How can a binder cover the oily side chains of a helix without stranding the charged groups around them? That is the problem posed by this site on an anti-sigma factor antagonist from Actinomycetota, where exposed methionine and leucine lie near acidic loops and a short strand. The binder is a nanobody, numbered sequentially along its chain rather than by an antibody convention. All the structures and outcomes described here are computed, and none has been measured.

The target sequence is: MTLELKEAEYNSCLVISIFGEVDMGSSPQLRTKIIRSVNEGHVNLILDLTSVDFLDSAGLGTIIGALRRVRSQNGDLLLVCPEERIQSIFMLCDLDKVFKFYLTSNEAVDAYKGINSL

The starting nanobody is: QVQLVESGGGLVQAGGSLRLSCAASGSISNILAKGWYRQAPGKERELVAAINFDGIIAYADSVKGRFTISRDNAKNTVYLQMNSLKPEDTAVYYCNFRTPTRSGGFYDSERYWGKGTPVTVSS

This is the structural model for those sequences.
């Protein structure tokens, strides 16, 4: 397991920063963190993929499941994905139009502030 | 302006094969993914196969084992070998190239589309 998760809480959202590989072996750790976060009332999520080294179909499935979970609670999930290699993985599965992508976590946080402030 | 041009479509009997080609008429830099989509009459356009710049490939479940995507990076060309064709594969097939779009706040890919090549599979 080469996955590390860090979080930063904001008034409008929760940022989960992901470090390492997101694959069949590590995806349960990410899924568990997301489920716990949603159960604690965090329905506006940001997954920060800046430090993700590898992402396969199991990892994508976990991220899709996270989007479905927060949307069932009237929330949303935004992605921070500055690296083109990781972005291209989403393109392979036609998911680049399913998620909203941002260059930095600050930009993603600001997107939630605009929604919640208006 | 850059155009994508598909070729290789046509009429084929069920069980037959076709090979589609798609090339750009000019230069497109920083292509992150190339793919094939299809649209049958009355249906939405769906992804068939895609290949990213690292050579990682994805297929729709309905075509796995029958279709093979490949590319020639020197020519900015993408191919789709379609074997064991079924009447359900009848559609207009489109190629698509995707490049990153970089703007503050929210990203979307820039998408280049061909005009499509019809494929008809008769029973």
């Amino acid at each position: 397991m080469t996955l590390e998760l860090k979080e930063a809480e904001y008034n409008s959202c929760l940022v989960i920063s992901i470090f390492g590989e997101v694959d069949m072996g590590s995806s349960p750790q990410l899924r568990t963190k997301i489920i716990r976060s949603v159960n604690e009332g965090h329905v506006n999520l940001i997954l920060d993929l800046t430090s993700v080294d590898f992402l396969d179909s199991a990892g994508l499935g976990t991220i899709i499941g996270a989007l479905r979970r927060v949307r069932s609670q009237n929330g949303d999930l935004l992605l921070v994905c500055p690296e083109e290699r990781i972005q291209s993985i989403f393109m392979l599965c036609d998911l680049d139009k399913v998620f909203k992508f941002y260059l930095t976590s600050n930009e993603a946080v600001d997107a939630y502030k605009g929604i919640n402030s208006l | 302006q850059v155009q994508l041009v598909e070729s290789g479509g046509g009429l084929v009997q069920a069980g037959g094969s076709l090979r589609l080609s798609c090339a750009a008429s000019g230069s497109i830099s920083n292509i992150l993914a190339k793919g094939w989509y299809r649209q049958a009459p009355g249906k939405e356009r769906e992804l068939v196969a895609a290949i990213n710049f690292d050579g990682i490939i994805a297929y729709a479940d309905s075509v796995k084992g029958r279709f093979t995507i490949s590319r020639d990076n020197a020519k900015n060309t993408v191919y789709l070998q379609m074997n064991s064709l079924k009447p359900e594969d009848t559609a207009v097939y489109y190629c698509n190239f995707r490049t990153p779009t970089r703007s503050g706040g929210f990203y979307d890919s820039e998408r280049y589309w061909g005009k499509g090549t019809p494929v008809t599979v008769s029973s």

Each design makes one change to the template, meaning the best design so far, which at first is the starting nanobody.

What does L32D do in the binder's CDR1? It brings a large predicted loss. L32 rests against E84 and M91 of the target helix, whereas the aspartate version cannot be placed reliably. A carboxylate probably covers methionine poorly and repels the glutamate.

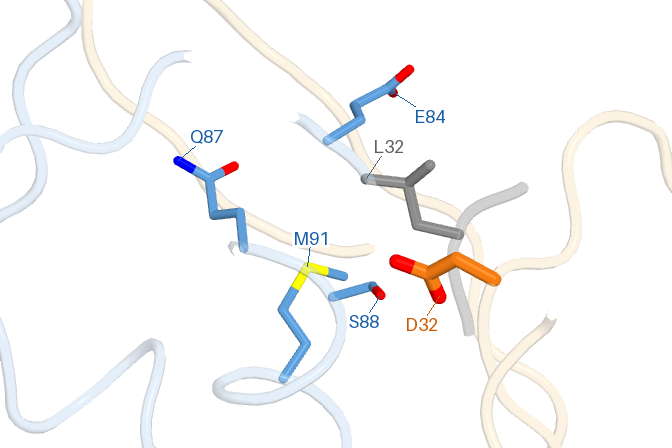
L32D beside target E84, Q87, S88 and M91, with the old side chain gray, the new one orange and target residues blue. Only one of the repeated predictions is pictured each time, with dashes for its possible hydrogen bonds; some don't hold up in repeat predictions, and the text doesn't count them.

How does L32W fare at the same position? This design is predicted to bind far more weakly, and its placement is also uncertain. Tryptophan is hydrophobic, but its broad, rigid rings may not fit where leucine meets target E84 and M91.

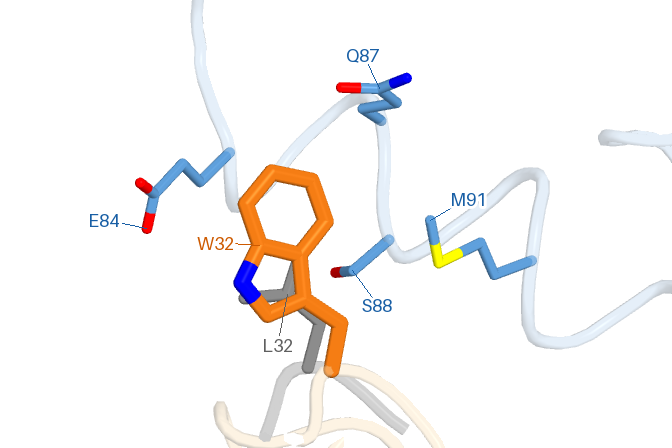
L32W with target E84, Q87, S88 and M91.

What follows from R98Y in CDR3? The result is a predicted loss. The binder's arginine forms salt bridges with target D94 and D96 and a hydrogen bond to the backbone of M91. Tyrosine still lies against M91 and D96 but gives up those polar links. A new salt bridge from binder D54 to target R85 apparently cannot compensate.

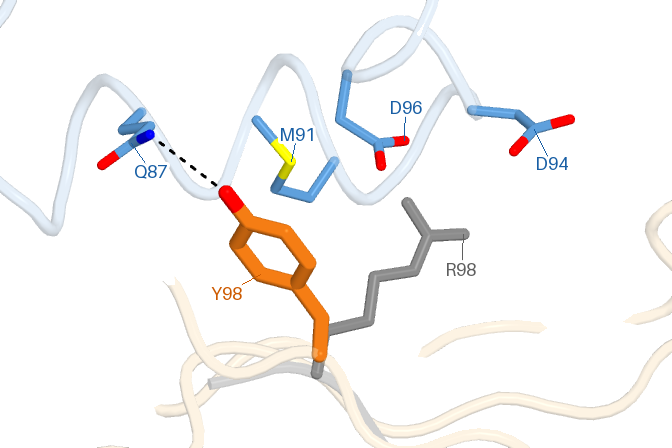
R98Y among target Q87, M91, D94 and D96.

What happens with N52G in CDR2? Predicted binding becomes much weaker. N52 hydrogen-bonds to target S88 and nestles against S88 and L92, while the glycine design has no dependable pose. Removing the side chain removes that bond and may also loosen the loop.

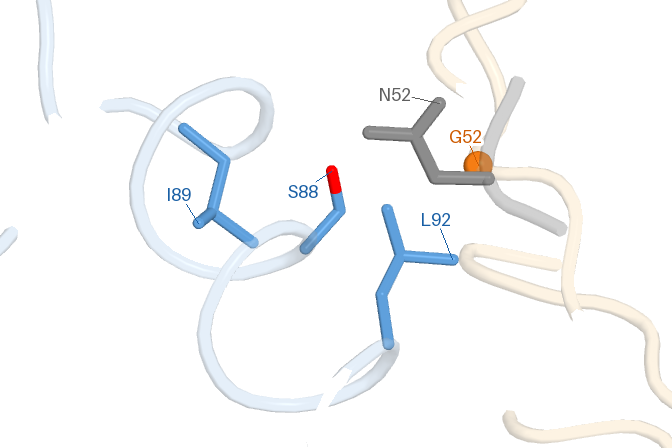
N52G near target S88, I89 and L92.

Does the binder tolerate L32I? No, the predicted loss is large, and no trustworthy arrangement emerges. Isoleucine matches leucine in size and oiliness but branches nearer the backbone, which suggests that the fit against target E84 and M91 depends on exact shape.

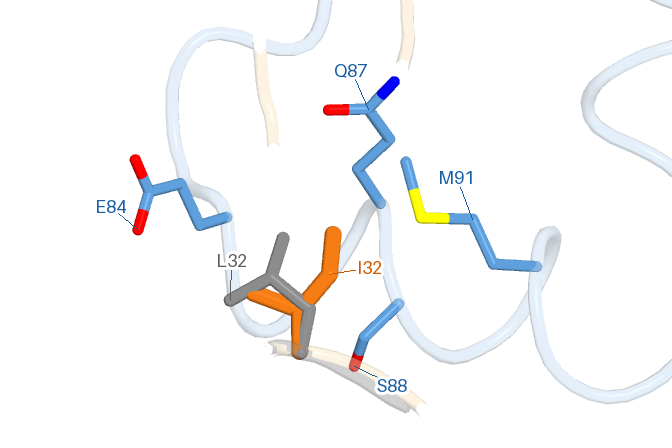
L32I with target E84, Q87, S88 and M91.

What is the effect of G105L in CDR3? Predicted binding is about the same. Glycine only grazes target F101 and Y102, and leucine finds no lasting partner, while binder Y107 slips off Y102. The added hydrophobic bulk seems to have nothing to cover, and the template stays.

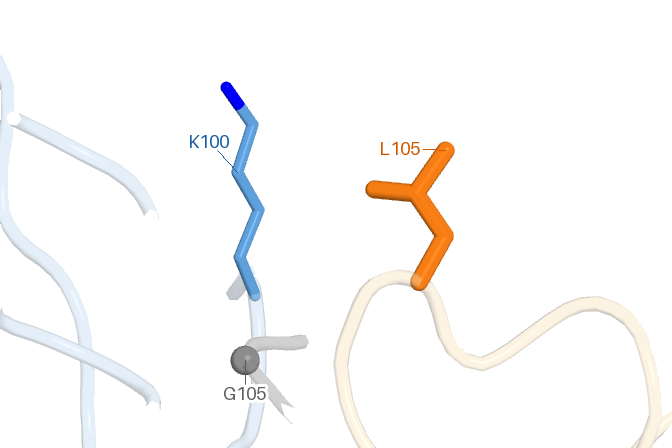
G105L near target K100, with the old binder laid onto the new pose.

How does A58V in CDR2 compare with the template? The prediction hardly moves. Alanine and valine both touch target L92. Elsewhere, binder R102 gains a salt bridge to target E107, and binder Y107 reaches target C81 and Q87, but these additions bring no net benefit and the change is not kept.

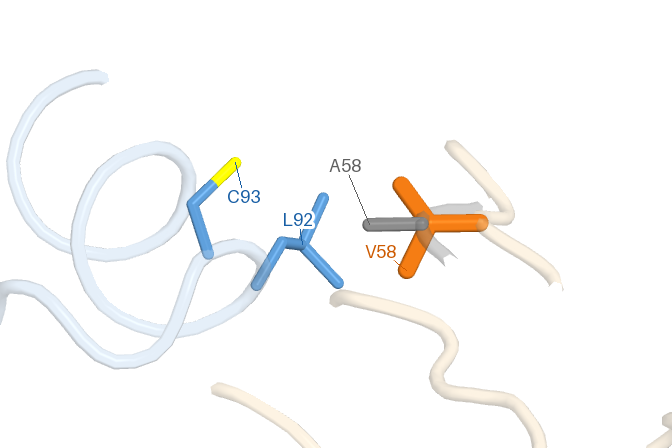
A58V beside target L92 and C93.

What comes of P100K in CDR3? There is no clear predicted gain or loss. Proline skims target E84 and Q87, whereas lysine lies along E84 and forms a salt bridge. The benefit may be offset by the cost of taking both charges partly out of water, or of losing proline's stiffness. The starting nanobody remains the template.

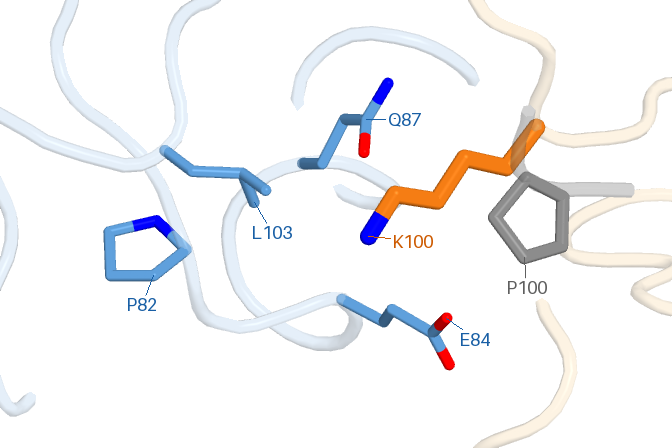
P100K with target P82, E84, Q87 and L103.

What does A33P do in CDR1? It is predicted to bind far more weakly. A33 touches target M91, but with proline the complex cannot be modelled with confidence. Proline restricts the backbone and lacks an amide hydrogen, so it may distort this part of the binder.

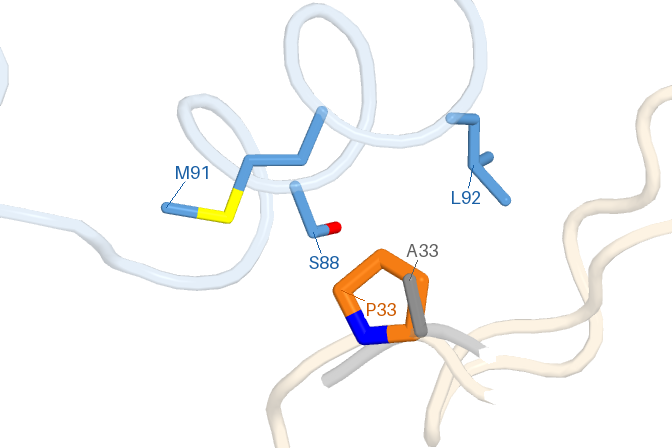
A33P facing target S88, M91 and L92.

And what does A33V do? This design is predicted to bind more tightly. Where alanine reaches only target M91, valine also meets S88 and L92. Its extra methyl groups probably fill a small gap against the helix while keeping an ordinary backbone. A33V becomes the template.

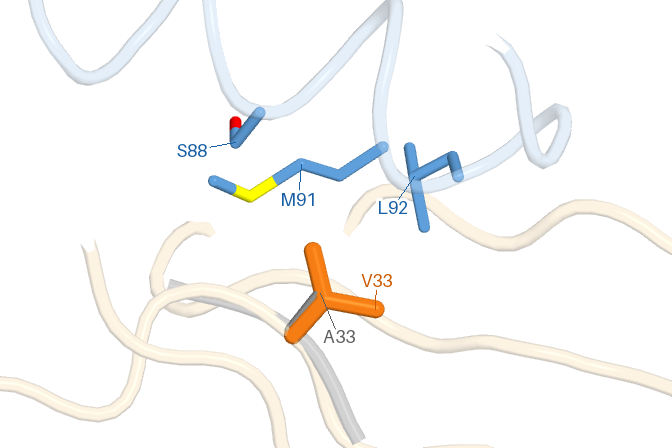
A33V facing target S88, M91 and L92.

How does the new template respond to N30Y in CDR1? Predicted binding is essentially unchanged. Asparagine's hydrogen bond to target E84 disappears, and tyrosine makes no steady contact. CDR3 also trades partners: binder T101 gains hydrogen bonds to target Q87, while binder Y107 loses its backbone bond to target F101. These shifts may cancel, and N30 stays.

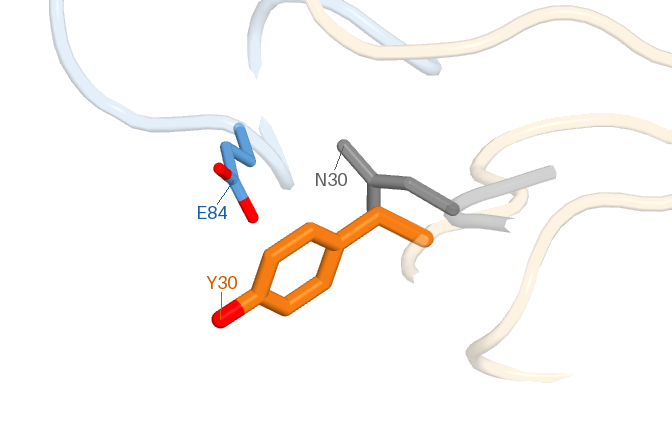
N30Y near target E84.

What is the outcome of V33T in the binder? It gives a predicted loss, although threonine touches target S88, M91 and L92 just as valine does. The two have nearly the same shape, so the likely cost is a hydroxyl replacing a methyl in a largely nonpolar spot.

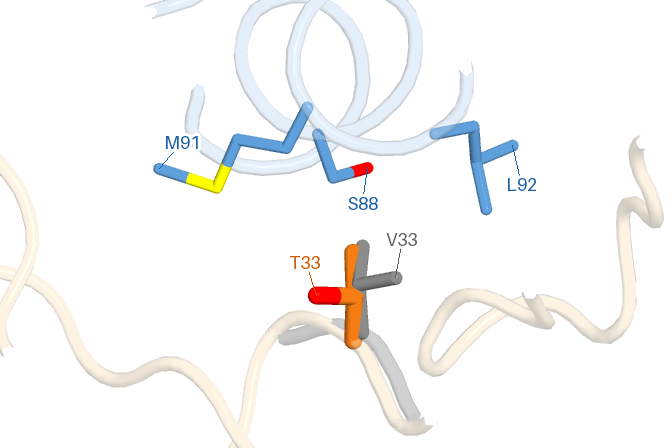
V33T against target S88, M91 and L92.

Does F106Y in CDR3 make a difference? In predicted binding, very little. Either ring rests on K100 and Y102 of the target's strand, and the added hydroxyl finds no hydrogen-bond partner on the target. The template is unchanged.

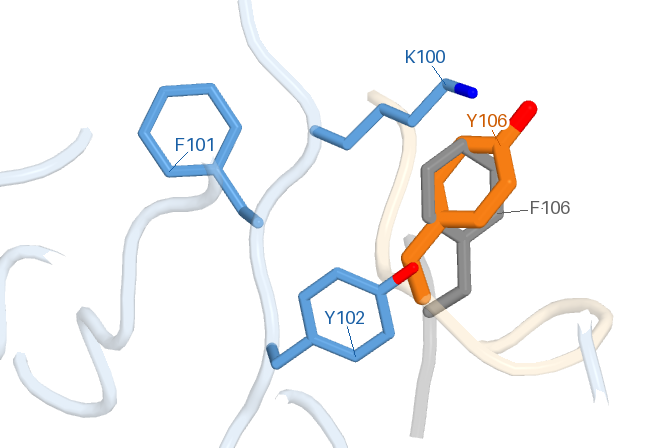
F106Y beside target K100, F101 and Y102.

How does L32H fare in this template? It is predicted to bind more weakly. Histidine keeps leucine's contacts with target E84 and M91 and adds a hydrogen bond to E84. However, binder N30 loses its own bond to E84, V33 leaves target L92, and binder D108 loses a salt bridge to target K97. The ring may be unsettling the fit around it.

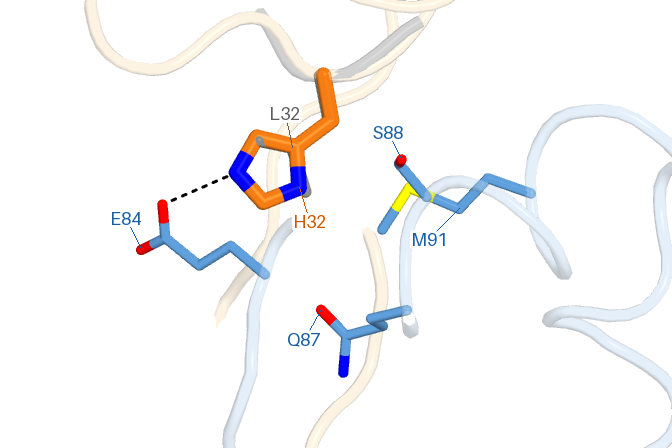
L32H with target E84, Q87, S88 and M91.

What happens with F106R in CDR3? The outcome is a predicted gain. Arginine lies against target K100 and Y102 as phenylalanine does, so an aromatic ring appears unnecessary. Elsewhere, binder D108 and S109 lose their links to target K97, and binder R111 comes close to that like charge. The contacts do not explain the gain. F106R joins A33V in the template.

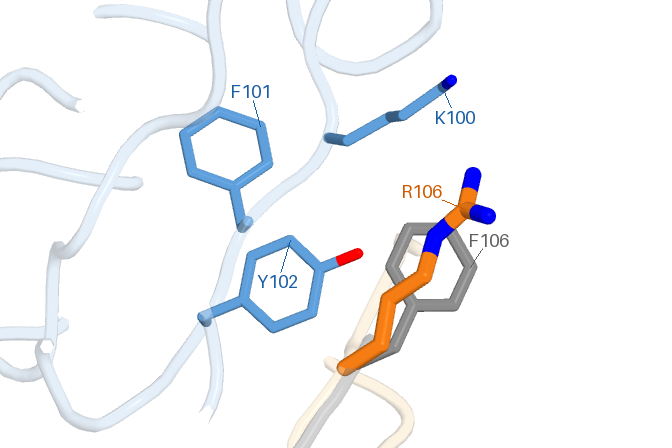
F106R beside target K100, F101 and Y102.

What does T99R in CDR3 contribute? Predicted binding stays level. Threonine has no stable contact with the target, and arginine merely brushes M91. The added charge forms no salt bridge with the target, which may be why it achieves little, and it is not carried forward.

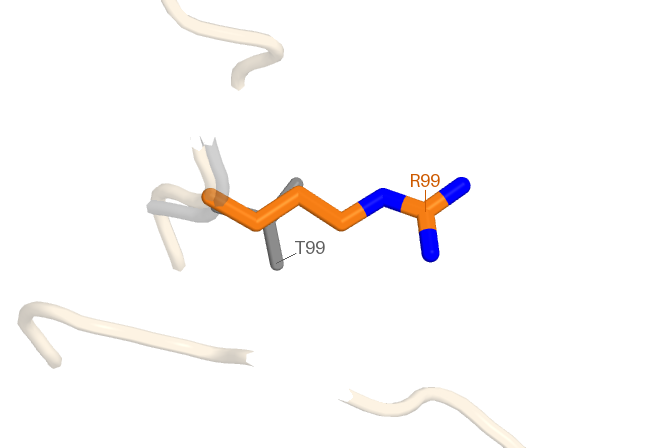
T99R, with no target residue close enough to be drawn.

How does L32Y compare in CDR1? It produces a predicted loss. Tyrosine keeps target E84 and M91, extends to Q87 and S88, and hydrogen-bonds to E84. Meanwhile binder N30 loses its bond to E84, and binder A50 and A58 lift off target L92. Wider local contact seems to come at the expense of CDR2's fit.

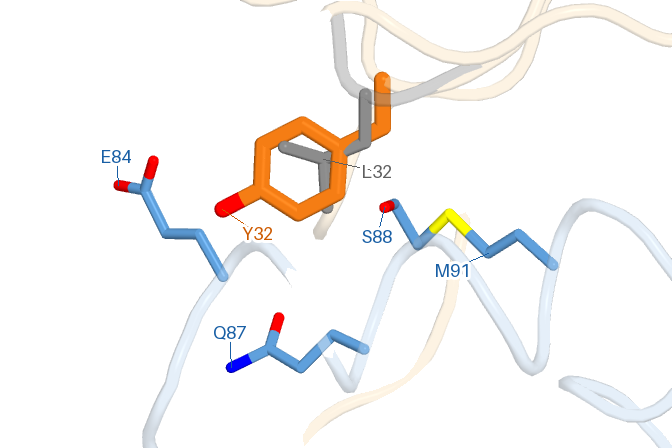
L32Y with target E84, Q87, S88 and M91.

What results from Y107K in CDR3? The design is predicted to bind more tightly. In the template, tyrosine hydrogen-bonds to the backbone of target C81, touches Q87, Y102 and L103, and pairs backbone to backbone with F101. Lysine keeps the C81 bond and the strand contacts, and adds hydrogen bonds to Q87 and the backbone of P82, though binder R111 no longer rests on target K97. A flexible chain tipped with an ammonium group probably serves this cluster of oxygen atoms better than a single hydroxyl. The change is kept.

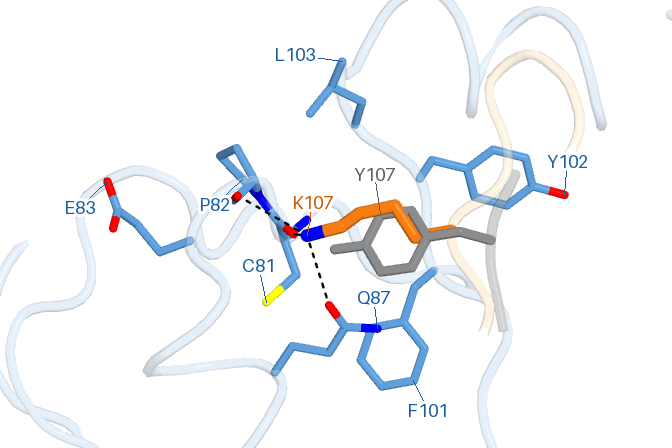
Y107K among target C81, P82, E83, Q87, F101, Y102 and L103.

The best design overall combines A33V, F106R and Y107K. It is predicted to bind far more tightly than the starting nanobody, and its interface is modelled with confidence.

Its sequence is: QVQLVESGGGLVQAGGSLRLSCAASGSISNILVKGWYRQAPGKERELVAAINFDGIIAYADSVKGRFTISRDNAKNTVYLQMNSLKPEDTAVYYCNFRTPTRSGGRKDSERYWGKGTPVTVSS

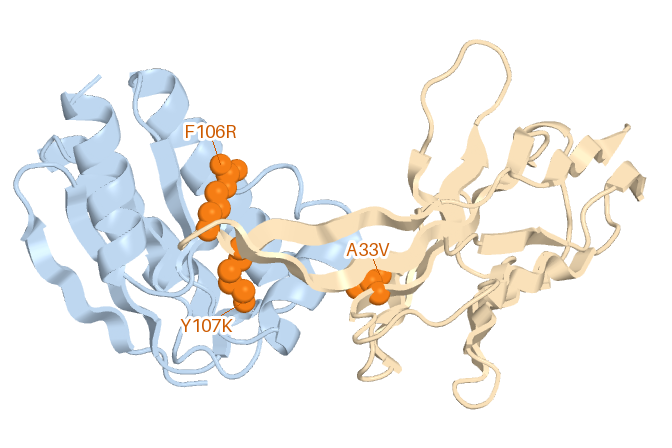
The whole final complex, with the target pale blue, the binder pale orange and side chains that differ from the start as orange spheres.

What, then, does this target want from a binder? On the helix, the predictions favor closely fitted nonpolar side chains over target M91 and L92: leucine at binder position 32, where every replacement tried fares worse, and valine at 33. Binder A50, I56 and A58 also cover L92, and N52 supplies a hydrogen bond to target S88. At the acidic loop, the predictions favor arginine at binder position 98, which pairs with target D94 and D96, as does binder R111. Along the strand, they favor arginine at binder position 106, for unclear reasons, and lysine at 107, which donates hydrogen bonds to target C81, P82 and Q87 while its backbone pairs with F101.

The predictions argue against an acid, a ring or early branching at binder position 32, proline or a hydroxyl at 33, glycine at 52 and tyrosine at 98. The larger side chains tried at binder positions 30, 58, 99, 100 and 105 bring no clear predicted benefit. A new contact is therefore worth judging by what happens to the rest of the interface.